# Substitutions in a minibinder against a plant RING-type E3 ubiquitin transferase

The starting design was a 94-residue minibinder that laid two helices across a loop-rich surface of a RING-type E3 ubiquitin transferase from Erythranthe guttata. All structures and effects on binding described here were computed, not measured.

Target sequence: MVPTAERSIEVLKKVSVDSRRDMLSTDCCSVCLEDFSGRGDCEEELSLLSMPCSHIFHGDCIKTWLRTSHYCPLCRFEMPLAR

Starting design: NPPLSESEERKFIFYYIEFNKVLKEFKRELKRKGRESKLIREAKRLNKKFTNAILNGKSIKSLKEVMREFYEFLIKNGIGEELARKILELIKAQ

The two are predicted to dock like this:
Amino acid sequence: MVPTAERSIEVLKKVSVDSRRDMLSTDCCSVCLEDFSGRGDCEEELSLLSMPCSHIFHGDCIKTWLRTSHYCPLCRFEMPLAR
Amino acid sequence: NPPLSESEERKFIFYYIEFNKVLKEFKRELKRKGRESKLIREAKRLNKKFTNAILNGKSIKSLKEVMREFYEFLIKNGIGEELARKILELIKAQ
Repeated sequence: MVPTAERSIEVLKKVSVDSRRDMLSTDCCSVCLEDFSGRGDCEEELSLLSMPCSHIFHGDCIKTWLRTSHYCPLCRFEMPLAR
Repeated sequence: NPPLSESEERKFIFYYIEFNKVLKEFKRELKRKGRESKLIREAKRLNKKFTNAILNGKSIKSLKEVMREFYEFLIKNGIGEELARKILELIKAQ
């Protein structure tokens, strides 16, 4: 597997809770299978990042993934290679 | 043995995506049915094992072994028979 360029990881778009309300209530991060809404009323504390293909993940989950792979784990969208 | 081709890496991610869809559907069904926390925890454990297989550069065969482990788990617990069929199709796919 070929990793993603670090600069491309660092500039992933942050997801606003208000702009993604319907997604947050019904979906989960594919990397960890934990709900985006989580447990309790502190769910907004979780950092969410959007891939250029528009798929959403927990920030630490997708960063860890992209340091090993340059593919989106939901649709295989390709990020820039580490070289 | 030649190194993994780009098409083989794409196939690797294809199996990950499809298996992840099965795990999400299983989790959703358990929640709807009033669920057992242990069953959801086991699905999360298998997803972590599957993700680690990718992150550690394991083979497609290793991914299929994790999928078979989940298949056996579903059969043993008598739940998600349609999901078990989907997994079996993924294991047999080339």

Along the binder's first helix, Ile13, Tyr16 and Ile17 covered a target patch including Trp65, Tyr71, Pro73 and Leu74, while lysines further along met the target's acidic Asp27 and Asp35. The second helix reached target Val31, Leu33, Glu34 and Trp65.

## 1. Positions 10 and 16

The first round put leucine in place of Arg10 and serine in place of Tyr16. The arginine had touched target Tyr71 and paired with Glu78, while the tyrosine had rested against target Trp65 and Pro73. The variant was a poorer predicted binder and could not be placed reliably. Losing either the salt bridge or the aromatic packing could have been responsible.

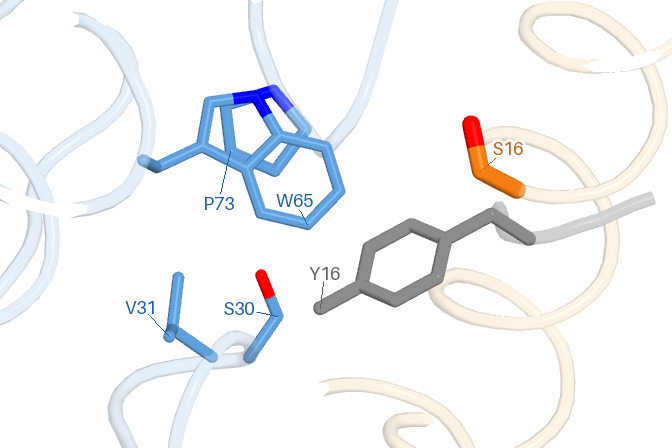
Serine (orange) in place of Tyr16 (gray), with target Ser30, Val31, Trp65 and Pro73 in blue. Only one of the repeated predictions is pictured each time, with dashes for its possible hydrogen bonds; a bond that most other predictions lack is treated as absent in the text.

## 2. Positions 23 and 51

Valines replaced Leu23, which lay against target Leu33, and Thr51, which grazed target Val31. Predicted affinity was essentially unchanged. Val23 kept the leucine's contact and Val51 reached target Trp65, but neither was adopted.

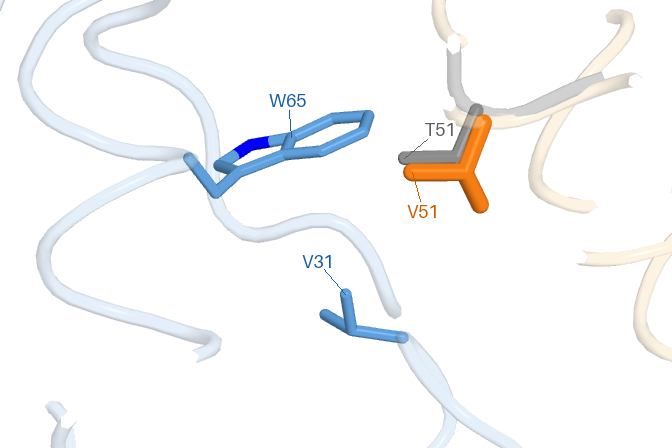
Valine in place of Thr51, with target Val31 and Trp65.

## 3. Position 44

Arginine was tried in place of Lys44, the second helix's salt-bridge partner for target Glu34. Predicted affinity held steady. Arginine kept the bridge and hydrogen-bonded to the backbone of target Leu33, but binder Lys27 lost its bond to that backbone, suggesting an exchange with no net gain.

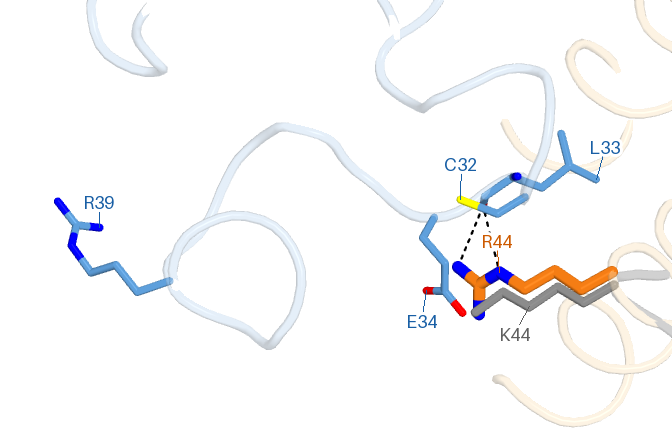
Arginine in place of Lys44, with target Leu33 and Glu34.

## 4. Position 81

Proline went in place of Glu81, a fourth-helix residue without persistent target contact. The result was a comparable predicted binder. Proline also stayed clear of the target, and the starting design remained the running best.

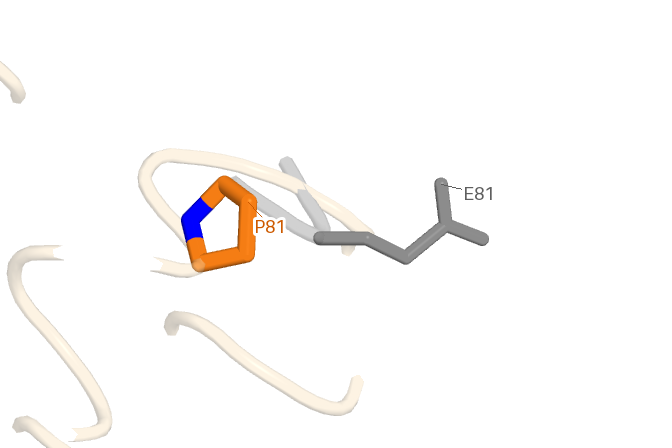
Proline in place of Glu81, with the earlier binder overlaid on the new pose and no target residue nearby.

## 5. Positions 44 and 47

This round placed glycine at Lys44, the partner of target Glu34, and glutamate at Asn47, which had touched target Leu33 and hydrogen-bonded to the Val31 backbone. Predicted affinity decreased sharply, and no dependable binding arrangement emerged. Removing a positive charge and adding a negative one near target Glu34 was plausibly unfavorable, and glycine may also have loosened the helix.

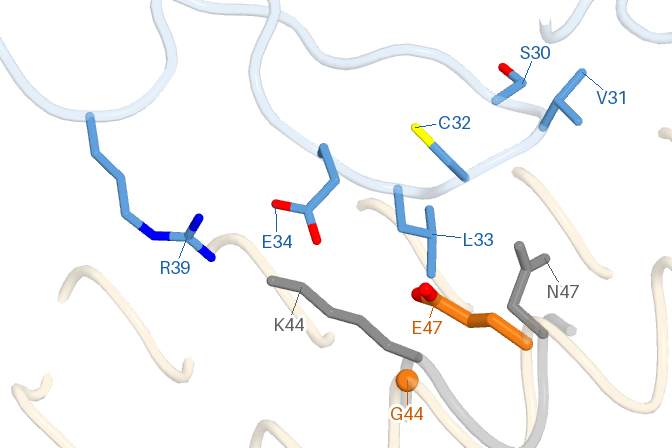
Glutamate in place of Asn47 and glycine in place of Lys44, overlaid on the earlier pose beside target Val31, Leu33 and Glu34.

## 6. Position 57

Asparagine was introduced in place of Gly57, a loop residue with no lasting target contact. Predicted affinity stayed about level. The asparagine only brushed target Met1, and the running best was unchanged.

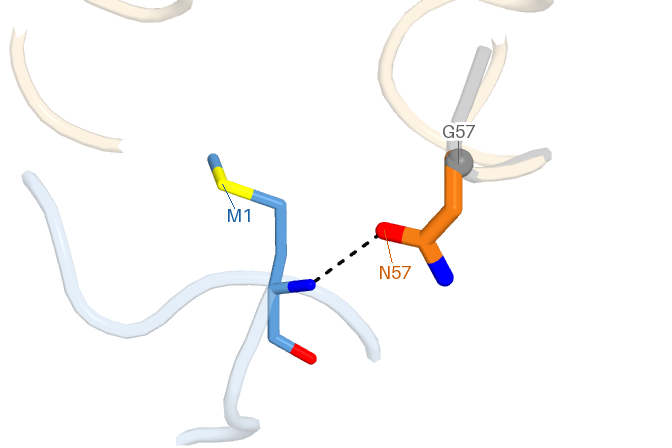
Asparagine in place of Gly57, with target Met1.

## 7. Positions 24 and 47

Arginine in place of Lys24 was combined with histidine in place of Asn47. The lysine had paired with target Asp27 and contacted Cys28 and Ser30; the asparagine had met target Val31 and Leu33. This was a better predicted binder and became the running best.

Arg24 preserved the salt bridge and reached target Leu74. His47 lay across target Val31, Cys32 and Leu33 and hydrogen-bonded to the Ser30 backbone, while binder Asn20 switched its backbone bond from target Ser30 to Pro73. A compact polar ring may suit this loop by packing and bonding at once, although neither substitution was tested alone.

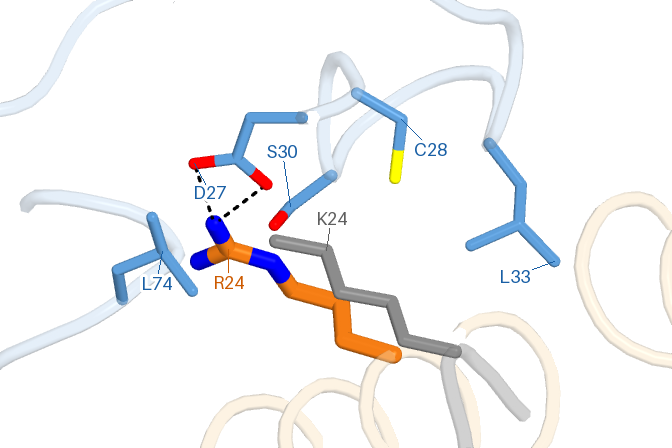
Arginine in place of Lys24, with target Asp27, Cys28, Ser30 and Leu74.

## 8. Position 57

Asparagine in place of Gly57, which still lacked a stable contact, was tried on the new running best. Predicted affinity increased, and the substitution was kept. Asn57 again only skimmed target Met1, but binder Lys21 gained contact with target Leu74, and binder Lys31 bonded to the backbone of target Thr26. The benefit seemed indirect and dependent on the surrounding sequence, since the local contact did not explain it.

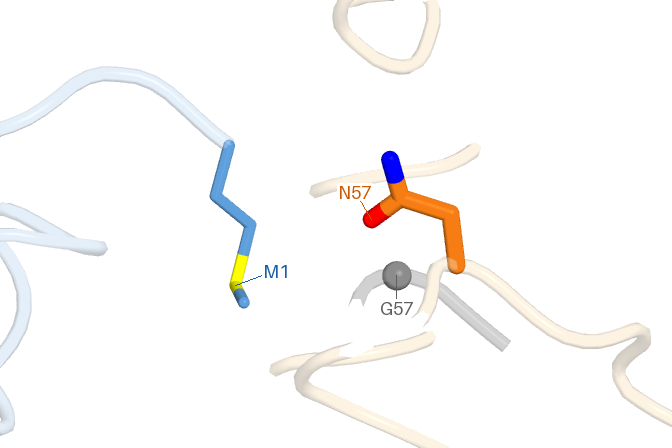
Asparagine in place of Gly57, beside target Met1.

## 9. Positions 24 and 55

Alanines replaced Arg24, now leaning on target Leu74, and Leu55, which touched target Trp65 and Thr68. Predicted affinity decreased. Ala24 made no consistent contact, and Ala55 retained only a glancing one with target Thr68. The short side chains probably left hydrophobic surface uncovered at one or both sites.

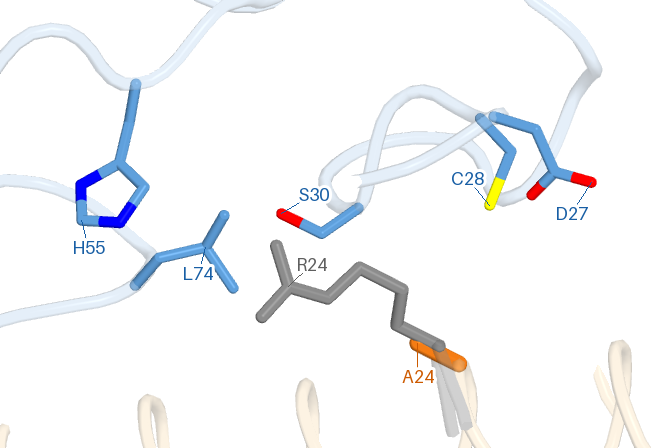
Alanine in place of Arg24, with target Asp27 and Leu74.

## 10. Positions 16 and 27

Valine went in place of Tyr16, which covered target Trp65 and Pro73, and tyrosine in place of Lys27, which touched target Cys28, bonded to the Leu33 backbone and paired with Asp35. The variant was a far poorer predicted binder, and its placement was uncertain. As in round 1, an aromatic ring and a salt bridge were removed together, so their contributions could not be separated.

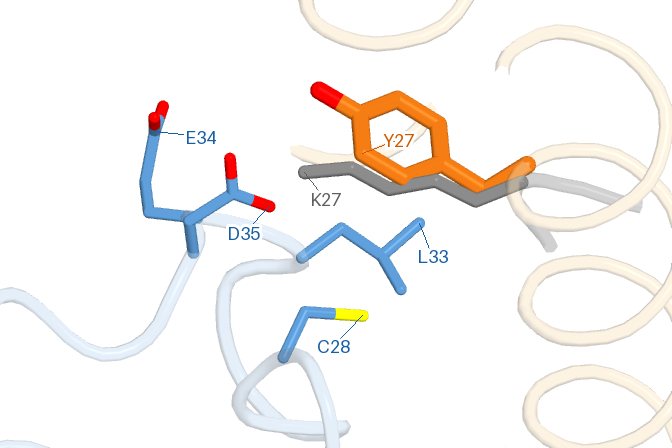
Tyrosine in place of Lys27, with target Cys28, Leu33 and Asp35.

## 11. Positions 6 and 31

Lysine in place of Glu6 accompanied arginine in place of Lys31. The glutamate had no regular target contact, whereas the lysine engaged target Asp35 and the Thr26 backbone. Predicted affinity increased, and both were carried forward. Arg31 kept the same partners and Lys6 found none, but binder Glu9 gained a hydrogen bond to target Tyr71. Reversing the charge may also have helped, since Glu6 had initially sat near target Glu78.

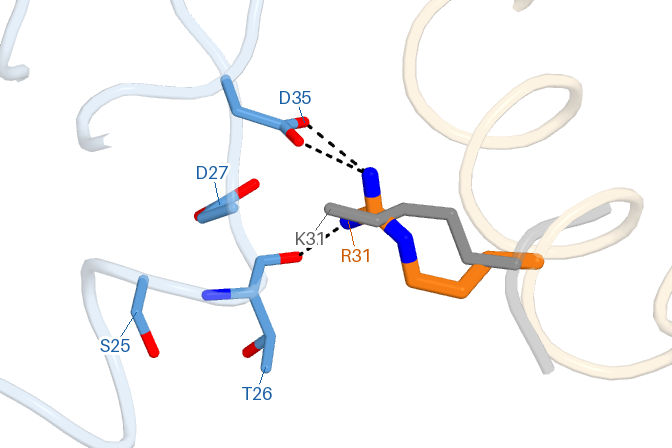
Arginine in place of Lys31, with target Thr26 and Asp35.

## 12. Position 9

Alanine was put in place of Glu9, which touched target Met1 and Tyr71 and hydrogen-bonded to the latter. This gave a poorer predicted binder. Alanine scarcely reached either residue, and this isolated substitution suggested that glutamate's length, its hydrogen bond or both mattered.

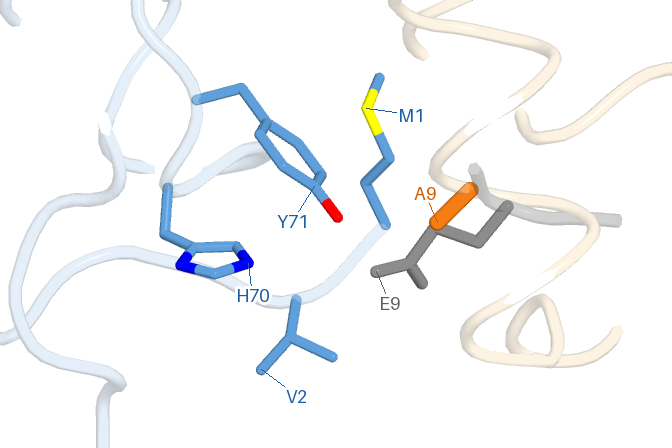
Alanine in place of Glu9, with target Met1 and Tyr71.

## 13. Positions 24 and 47

Phenylalanine replaced Arg24, which lay on target Leu74, and tryptophan replaced His47, which bonded to the backbones of target Ser30 and Val31. A large decrease in predicted affinity followed. Phe24 met target Thr26 and Cys28 instead, and Trp47 kept only the Val31 bond of that pair. Binder Asn20 also lost its bond to target Pro73, suggesting that the bulky rings had shifted the fit.

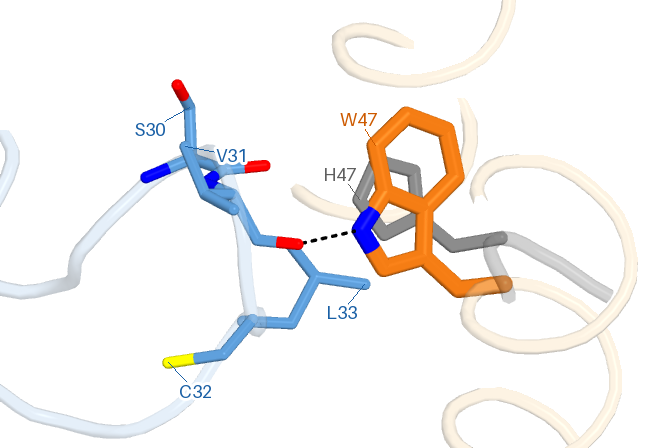
Tryptophan in place of His47, with target Ser30 through Leu33.

## 14. Positions 9 and 31

This round put aspartate in place of Glu9, the partner of target Met1 and Tyr71, and histidine in place of Arg31, the partner of target Thr26 and Asp35. Predicted affinity decreased. Asp9 bonded to the backbone of target Met1 but lost Tyr71, and His31 held no lasting contact. Both side chains may have been too short, and histidine is also mostly uncharged.

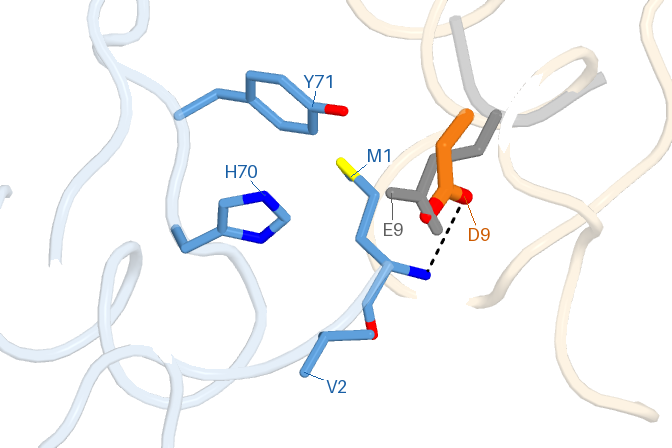
Aspartate in place of Glu9, with target Met1 and Tyr71.

## 15. Position 21

Arginine went in place of Lys21, which rested on target Leu74. Predicted affinity was little changed, and the substitution was not retained. Arginine kept the contact and added a hydrogen bond to that residue's backbone, apparently without net benefit.

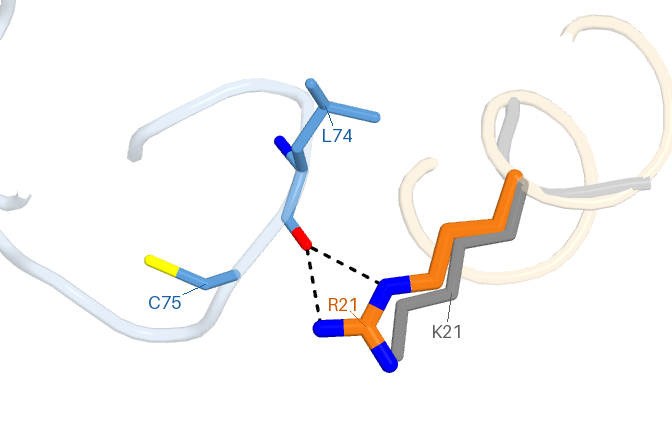
Arginine in place of Lys21, with target Leu74 and Cys75.

## 16. Positions 31 and 47

Valine in place of Arg31 was paired with phenylalanine in place of His47. The arginine had engaged target Thr26 and Asp35, and the histidine target Ser30, Val31 and Leu33. The variant was a much poorer predicted binder. Val31 lost both partners, while Phe47 touched only target Leu33. Neither new side chain could form hydrogen bonds, which probably contributed.

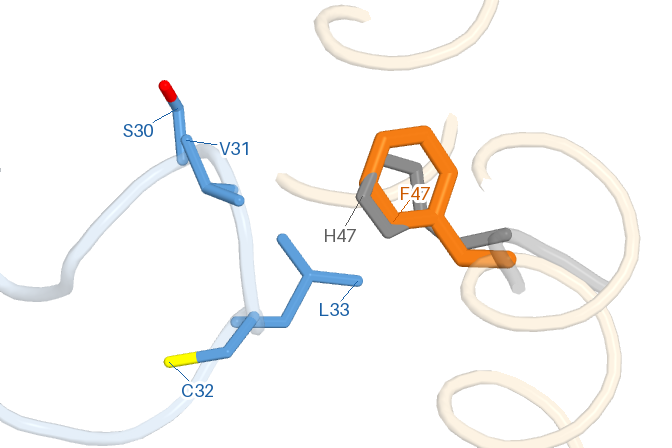
Phenylalanine in place of His47, with target Ser30 through Leu33.

## The overall best design

The design from round 11 finished as the overall best and was a far better predicted binder than the start, with a confidently modelled interface. It carried Lys6, Arg24, Arg31, His47 and Asn57.

Final design: NPPLSKSEERKFIFYYIEFNKVLREFKRELRRKGRESKLIREAKRLHKKFTNAILNNKSIKSLKEVMREFYEFLIKNGIGEELARKILELIKAQ

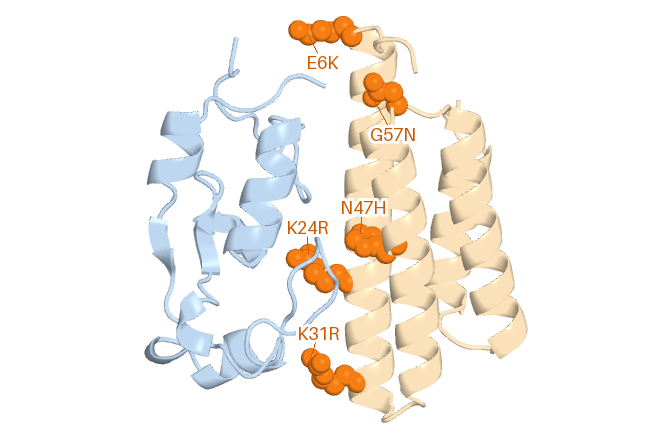
The whole final complex, with the target pale blue, the binder pale orange and the substituted side chains as orange spheres.

The predictions favored long, positively charged binder side chains along the target's acidic loop: Lys27 and Arg31 facing Asp35, Arg28 facing Asp27, and Lys44 facing Glu34. They also favored a compact hydrogen-bonding ring, His47, against the backbone of target Ser30 and Val31, and a glutamate at position 9 long enough to reach target Tyr71. Binder Tyr16, Ile54 and Leu55 supplied hydrophobic bulk over target Trp65, while binder Ile17, Lys21 and Arg24 covered target Leu74.

The predictions disfavored short side chains at binder positions 9, 16, 24, 31 and 55, loss of positive charge along the acidic loop, and acidic or large hydrophobic residues at position 47. Except at position 9, these cautions rested on paired substitutions, so the cost of each individual change remained an inference.